# Fitting a nanobody to a Triparma glutaredoxin domain-containing protein

The site on this glutaredoxin domain-containing protein from Triparma posed a mixed chemical problem. Valine, leucine and methionine side chains, which favor burial, lay among glutamates, which are costly to strip of water. A binder had to accommodate both.

Target sequence: MSSRTNRILLLVSENGGSTSAQQGNTRRCTDLLAAKKVCYTTVDGADVSQKSVRDRLFGISGVRGNYPQMFVMVEGSMEKVEFLGSWEKIEEMNELNDLPEEVLTKNPELVTLDMVFNECESTEK

Starting nanobody: QLQLVESGGGLVQAGGSMRLSCAASRNLGDSWMGWHRQAPGKQRELVAKIKRFLTYNADSVKGRFTISRDNTKNTVYLQMNSLKVEDTAVYYCAAFDESENRSYWGQGTQVTVSS

Predicted starting complex, target first:
Amino acid sequence: MSSRTNRILLLVSENGGSTSAQQGNTRRCTDLLAAKKVCYTTVDGADVSQKSVRDRLFGISGVRGNYPQMFVMVEGSMEKVEFLGSWEKIEEMNELNDLPEEVLTKNPELVTLDMVFNECESTEK
Amino acid sequence: QLQLVESGGGLVQAGGSMRLSCAASRNLGDSWMGWHRQAPGKQRELVAKIKRFLTYNADSVKGRFTISRDNTKNTVYLQMNSLKVEDTAVYYCAAFDESENRSYWGQGTQVTVSS
Repeated sequence: MSSRTNRILLLVSENGGSTSAQQGNTRRCTDLLAAKKVCYTTVDGADVSQKSVRDRLFGISGVRGNYPQMFVMVEGSMEKVEFLGSWEKIEEMNELNDLPEEVLTKNPELVTLDMVFNECESTEK
Repeated sequence: QLQLVESGGGLVQAGGSMRLSCAASRNLGDSWMGWHRQAPGKQRELVAKIKRFLTYNADSVKGRFTISRDNTKNTVYLQMNSLKVEDTAVYYCAAFDESENRSYWGQGTQVTVSS
């Protein structure tokens, strides 16, 4: 069932299947989403009942076994899922939020994390 | 080389609507395209961007403007509703061509909103 607001999907691995570094990155990612007050849904790559969704997300990203991975469900639809990146890319996009407006205007290829999150469902009313 | 040709600008009453078009001379695939504007005496600012399904709208136009794209026509659109006098500006189409790692800009189209 789709909505008009975008929603973040976060592909994680809760109980094994990820390294200590990846577990740390997952915590940083969820801390970031909470700090930015962005709603998200997790998909647990280690949960057998979620294997079909996980495999589809791996197909969309082209990245297997690297956690976390962040996706956008456009208008809440699993038919319109875009891969944003693994933690390293998300951290880079978050750093772009600090760029001056004139730099962003001159470089139309740059997309900040806030540009994406501002289109997503917020935990705020 | 890539050419971007804007059309659709002009004079409109406050509260009215207008649609801008930007035709690209070739298929840009999944590249980001967008609209910027520059009002008299102000710096150019981003209005909206689109790449595949993902869109972004500046806070000043959110809920009033809609960016969309028709890849069969290599064209991006900006639907502008509930226009205000402060939307008066030259509107520029922009695209990033990933194959050339190069940004392109259109010549601009004037939008004038009268009260």

All structures and outcomes here were computed, and none was confirmed by experiment. Residues are numbered sequentially along each chain, not by an antibody scheme, and every swap was in the binder.

At the start, the binder's CDR2 region reached from the target's strand residues V72 and E82 to its helical M115 and E119, while CDR3 lay against the target loop bearing P108 and E109.

## Round 1: positions 51 and 57

Swapping K to R at position 51 and N to R at position 57 was predicted to boost binding. Where the lysine had only grazed target E82, R51 formed a salt bridge with it and hydrogen-bonded to the backbone of target F83. R57 kept a backbone hydrogen bond to target E119 and added a salt bridge. Arginine's reach plausibly suited this acidic surface, although binder R52 lost its own bridge to E82. Both swaps were carried forward.

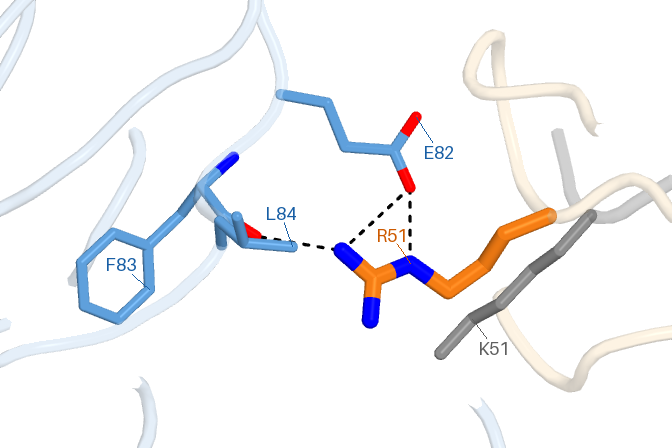
K to R at position 51, with the old side chain gray, the new one orange and target E82, F83 and L84 blue. Throughout, dashed lines are the polar contacts of just the one model drawn; some don't hold up in repeat predictions, and the text doesn't count them.

## Round 2: positions 54 and 56

With L to Y at position 54 and Y to F at position 56, the nanobody was far less likely to bind, by the model, than the best design so far. Y54 retained leucine's contacts with target V72 and V116 and added hydrogen bonds to the target backbone, while F56 still met target M115. These contacts did not explain the drop. The pair was discarded, like every later set that brought no gain.

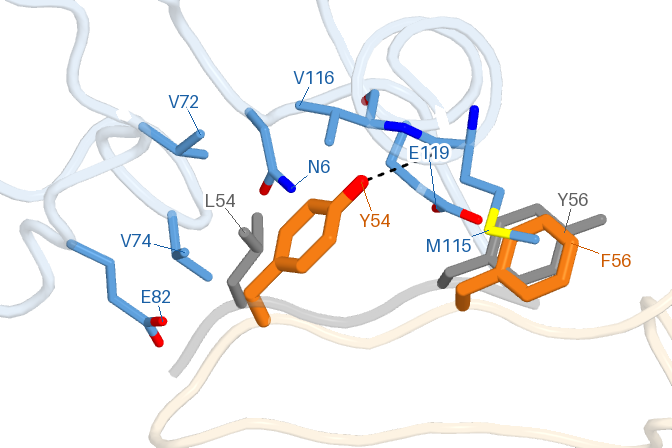
L to Y at position 54 and Y to F at position 56, with target V72, M115 and V116.

## Round 3: positions 52 and 56

Changing R to S at position 52 and Y to G at position 56 was predicted to diminish binding sharply. Position 52 lost its backbone hydrogen bond to target E82, and glycine had no side chain to replace tyrosine against target M115. Uncovering that methionine was a plausible cost.

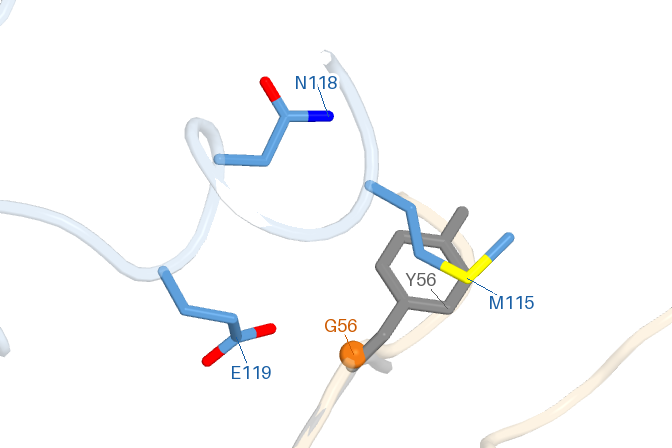
Y to G at position 56, beside target M115, N118 and E119.

## Round 4: positions 49 and 96

The model made binding much less likely after K to F at position 49 and F to K at position 96. K49 had donated hydrogen bonds to the backbone of target P108 and L110. Phenylalanine cannot do that, and its contacts with target V111 and M115 were perhaps a poor exchange. K96 stayed against target E109, while binder R57 lost its salt bridge.

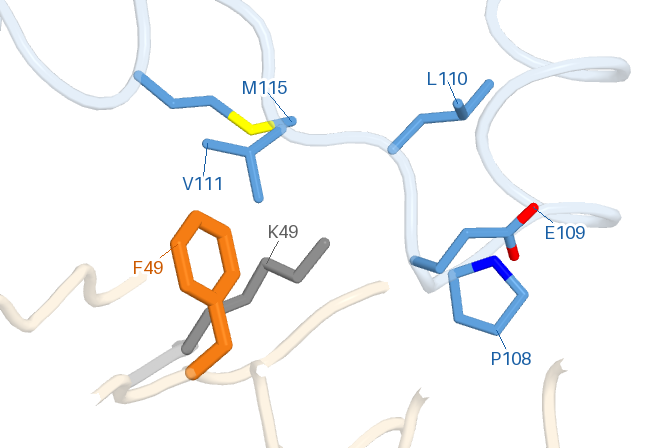
K to F at position 49, with target P108, L110, V111 and M115.

## Round 5: positions 52 and 96

Swapping R to L at position 52 and F to Y at position 96 left predicted binding about the same. L52 preserved the backbone hydrogen bond to target E82, and Y96 rested on target E109 as phenylalanine had. The positive charge at 52 appeared dispensable, but neither swap was kept.

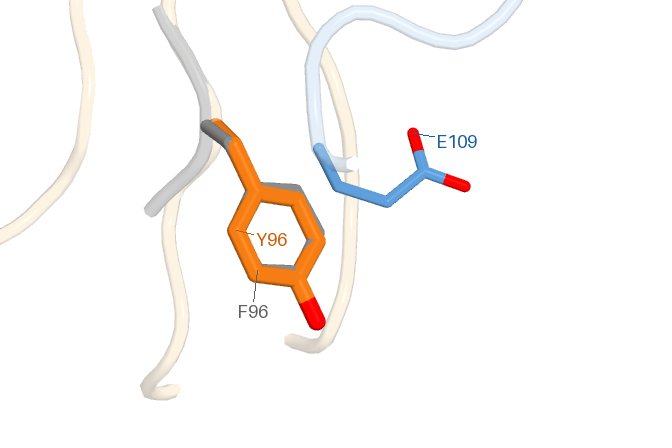
F to Y at position 96, beside target E109.

## Round 6: positions 56 and 96

Predicted binding diminished with Y to N at position 56 and F to L at position 96. N56 still touched target M115 and gained a hydrogen bond to its backbone, and L96 remained on target E109. However, binder H36 and R44 came away from target T105, and binder L46 from M115. The new polar bond may not have repaid that lost packing.

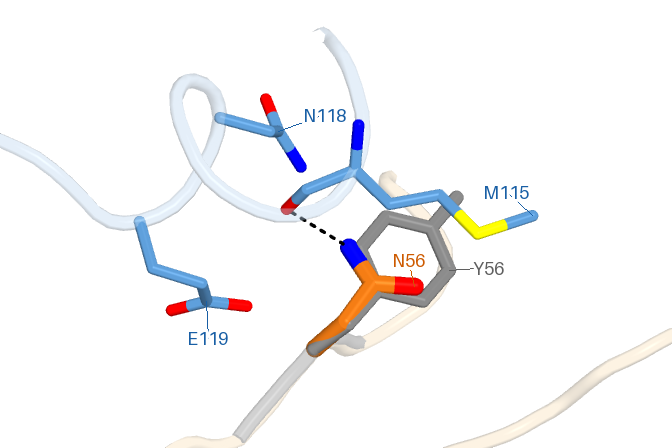
Y to N at position 56, near target M115, N118 and E119.

## Round 7: positions 52 and 57

After R to G at position 52 and R to L at position 57, the nanobody was about as likely to bind, by the model. The salt bridges from binder position 57 to target E119 and from binder R51 to target E82 disappeared, along with some hydrogen bonds. New packing by binder K49 and F53 may have compensated, so the bridges did not seem essential. The round 1 design stayed in place.

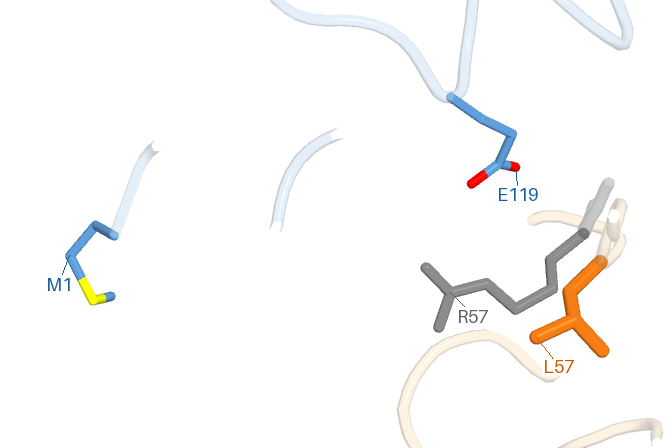
R to L at position 57, with target M1 and E119.

## Round 8: positions 56 and 96

Together, Y to R at position 56 and F to I at position 96 were predicted to diminish binding greatly. The old rings had lain on target M115 and E109, but the variant could not be placed reliably, so its contacts were unknown. A charge beside the nonpolar methionine was one possible cause.

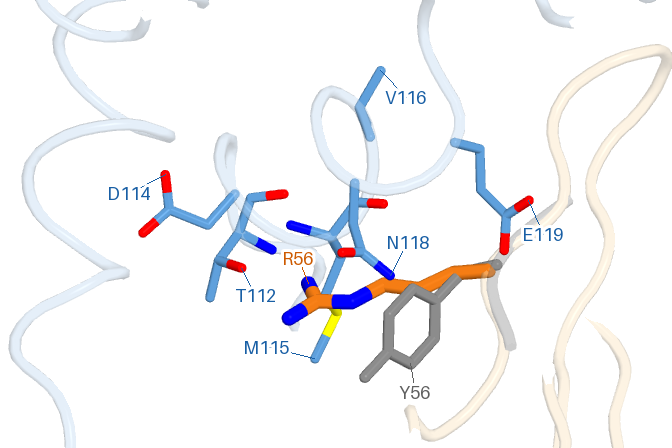
Y to R at position 56, laid onto the earlier design's pose, with target M115, V116 and E119.

## Round 9: positions 28, 53 and 55

With L to T at position 28, F to V at position 53 and T to A at position 55, the nanobody was more likely to bind, by the model. V53 kept phenylalanine's contacts with target V74 and K80 and now also nestled against target E82, as did binder R52. Valine favors extended backbones, which may have helped beside a target strand. Position 28 had no lasting target contact and 55 only brushed target E119, before and after, but neither could be ruled out. All three swaps were kept.

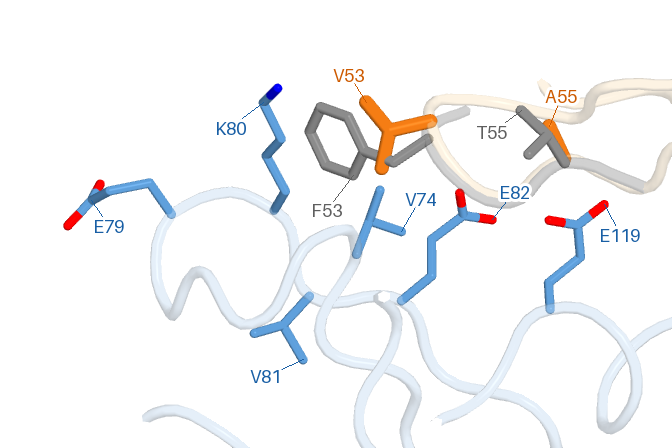
F to V at position 53 and T to A at position 55, with target V74, K80, E82 and E119.

## Round 10: positions 53, 57 and 96

Changing V to I at position 53, R to D at position 57 and F to N at position 96 was predicted to diminish binding relative to the round 9 design. I53 and N96 retained their predecessors' partners. D57 lost the salt bridge to target E119 and set like charges together, a likely penalty. Binder K62 also let go of target S3 and N118.

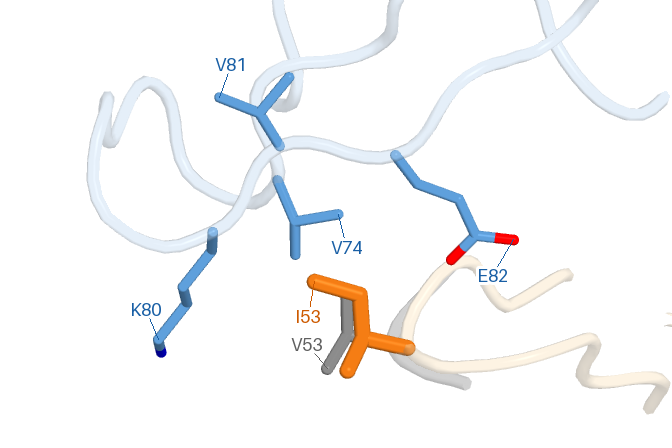
V to I at position 53, beside target V74, K80 and E82.

## Round 11: positions 52 and 103

Binding became far less likely, by the model, with R to Y at position 52 and S to V at position 103. Y52 gave up arginine's packing and backbone hydrogen bond with target E82. V103 touched target E109 as well as P108, but binder A94 lost contact with that proline. Either disturbance could have mattered.

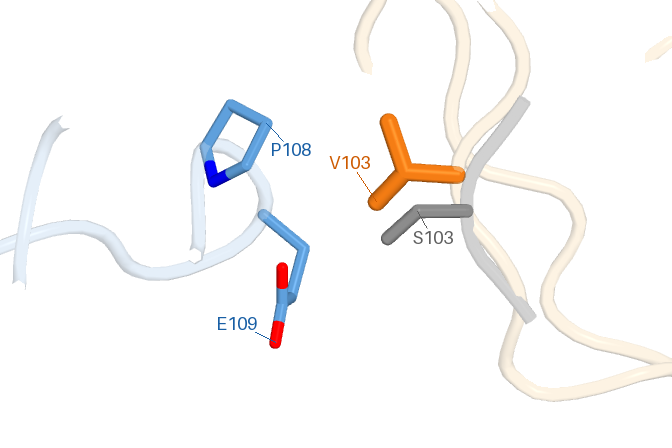
S to V at position 103, with target P108 and E109.

## Round 12: positions 51 and 94

Swapping R to W at position 51 and A to M at position 94 diminished predicted binding. Tryptophan lost arginine's bonds to target E82 and F83 and found no stable partner, while M94 stayed on target P108. The nanobody shifted, perhaps to accommodate the added bulk, and its V53 left target V74 and K80.

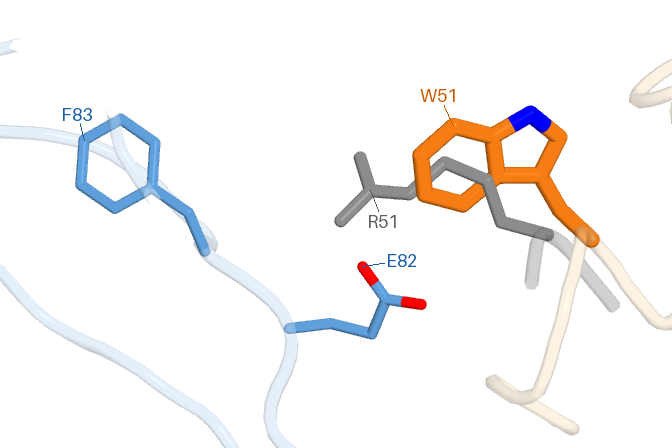
R to W at position 51, with target E82 and F83.

## Round 13: positions 52 and 103

A large fall in predicted binding followed R to N at position 52 and S to R at position 103. Serine had simply rested on target P108, whereas R103 added hydrogen bonds to target K106 and N107 and a salt bridge to target E109. N52 hydrogen-bonded to target E82, but binder V53 lost its backbone bond there, and binder R51 its bond to target F83. The gains in CDR3 may have come at CDR2's expense.

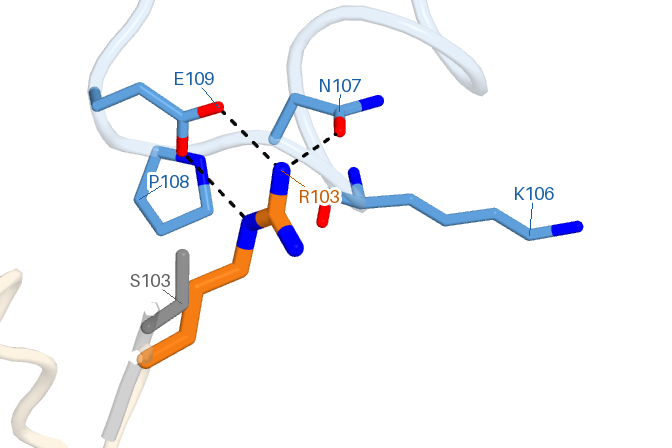
S to R at position 103, among target K106, N107, P108 and E109.

## Round 14: positions 51 and 100

With R to K at position 51 and E to D at position 100, the nanobody was less likely to bind, by the model. Lysine touched target E82 but made neither the salt bridge nor the hydrogen bond to target F83. Since neither acid at 100 held a target contact, this suggested that position 51 benefited from arginine's longer, forked side chain, beyond charge alone.

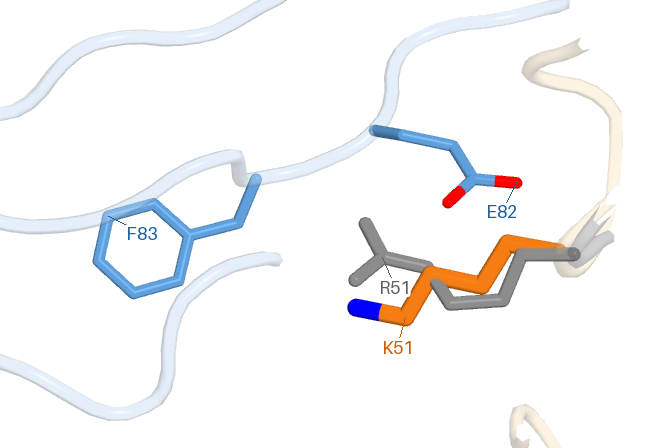
R to K at position 51, beside target E82 and F83.

## Round 15: positions 54 and 56

The swaps L to R at position 54 and Y to N at position 56 were predicted to diminish binding severely. The old residues had covered target V72 and M115, and no dependable arrangement emerged for the new ones. Placing polar groups over this greasy patch probably contributed.

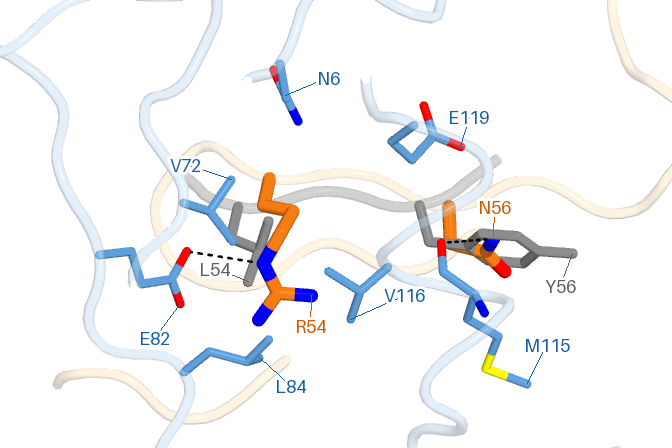
L to R at position 54 and Y to N at position 56, with target V72, E82 and M115.

## Round 16: positions 52 and 96

By the model, R to K at position 52 and F to R at position 96 made binding less likely. K52 reproduced arginine's contacts with target E82, and R96 gained a salt bridge to target E109, while binder K62 lost packing against target S3 and N118. The new charge pair may not have repaid the cost of shedding water.

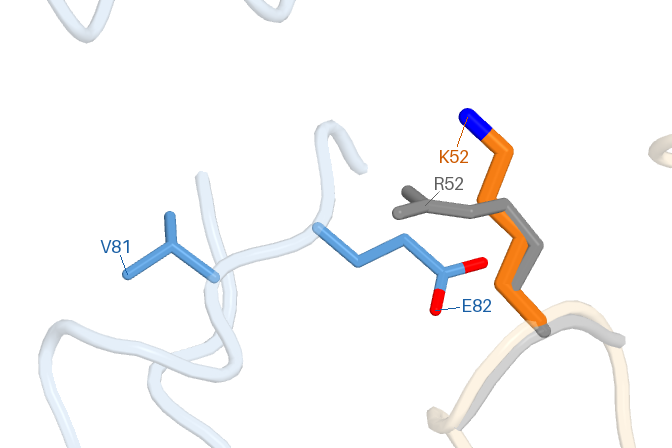
R to K at position 52, near target V81 and E82.

## Round 17: positions 49 and 54

Changing K to G at position 49 and L to M at position 54 was predicted to diminish binding. Glycine erased lysine's hydrogen bonds to target P108 and L110. M54 reached target L84 but lost the backbone bond to target E82, and binder R51 lost its polar links too. The extra nonpolar contact apparently could not offset these losses.

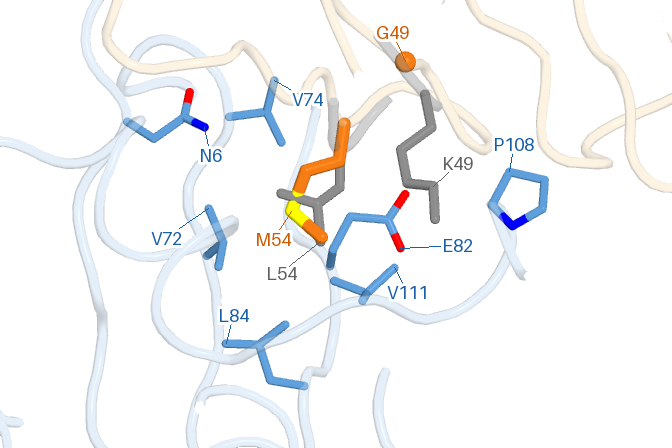
L to M at position 54 and K to G at position 49, with target V72, E82, L84 and P108.

## Round 18: positions 51 and 54

After R to A at position 51 and L to E at position 54, the nanobody was much less likely to bind, by the model. Its placement was too uncertain to read contacts from. Alanine could not supply arginine's bonds, and glutamate would presumably have fitted poorly between the target's nonpolar V72 and acidic E82.

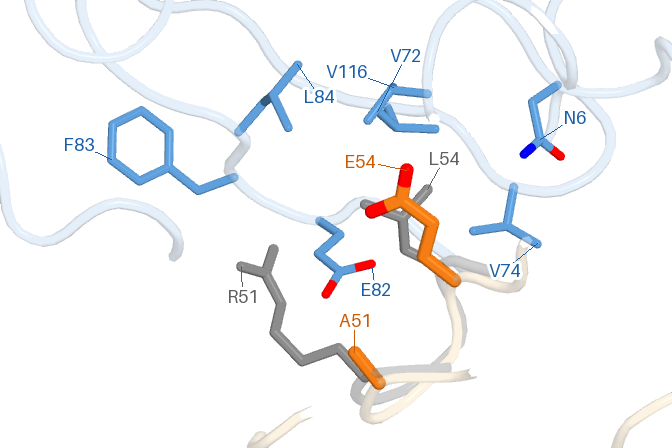
L to E at position 54 and R to A at position 51, with target V72, E82 and F83.

## Round 19: positions 56 and 96

Swapping Y to I at position 56 and F to P at position 96 was predicted to boost binding. Tyrosine had leaned on target M115, whereas isoleucine also engaged target V111 and V116, and binder L54 gained target V74 and V116. P96 largely withdrew from target E109. Closer hydrophobic packing was a plausible reason, though proline might also have helped by stiffening CDR3. Both swaps were kept.

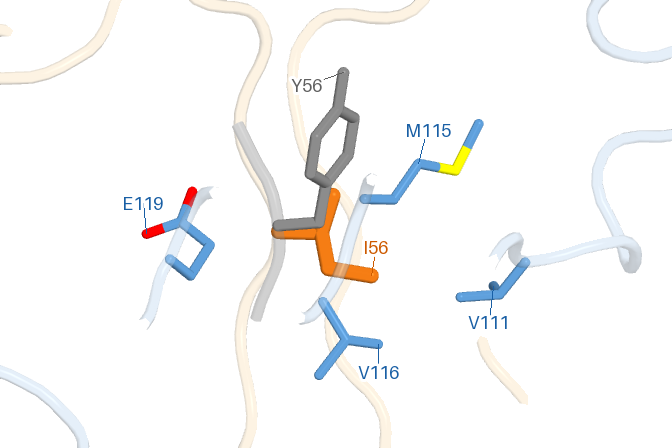
Y to I at position 56, with target V111, M115, V116 and E119.

## What this target wanted from a binder

The round 19 design was the best overall and, by the model, far more likely to bind than the start, with a confidently predicted interface. It carried T28, R51, V53, A55, I56, R57 and P96.

Final nanobody: QLQLVESGGGLVQAGGSMRLSCAASRNTGDSWMGWHRQAPGKQRELVAKIRRVLAIRADSVKGRFTISRDNTKNTVYLQMNSLKVEDTAVYYCAAPDESENRSYWGQGTQVTVSS

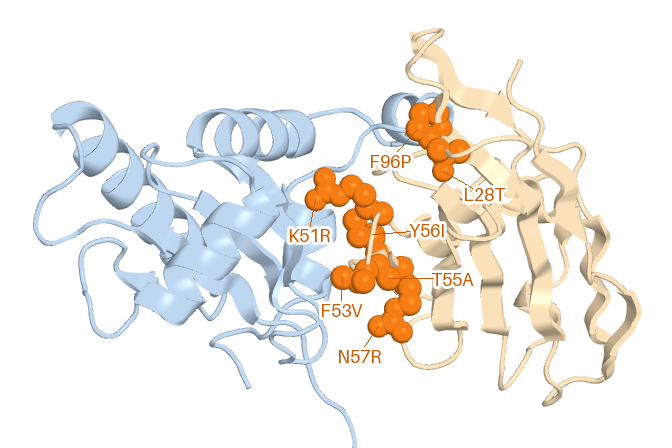
The final complex, with the target pale blue, the binder pale orange and side chains that differ from the start as orange spheres.

The predictions favored an interface carried by CDR2, with compact aliphatic side chains at its center: V53 against target V74 and K80, L54 against target V72, V74 and V116, and I56 against target V111, M115 and V116. The binder's backbone from 52 to 54 hydrogen-bonded to target E82.

Around that center, they favored long, positive hydrogen-bond donors: K49 for the backbone of target P108 and L110, and R51 for target E82 and F83. R57 complemented target E119, although a variant with leucine there fared similarly. Position 52 tolerated some variety, and the small A94 and S103 remained the preferred neighbors of target P108.

The predictions disfavored variants with charge or an aromatic ring at 54, glycine, asparagine or arginine at 56, an acid at 57, larger residues at 94 or 103, or the loss of K49 or R51. Because swaps always came in groups, each of these preferences was an inference. Overall, the model favored keeping CDR2 snugly seated over adding polar contacts from CDR3.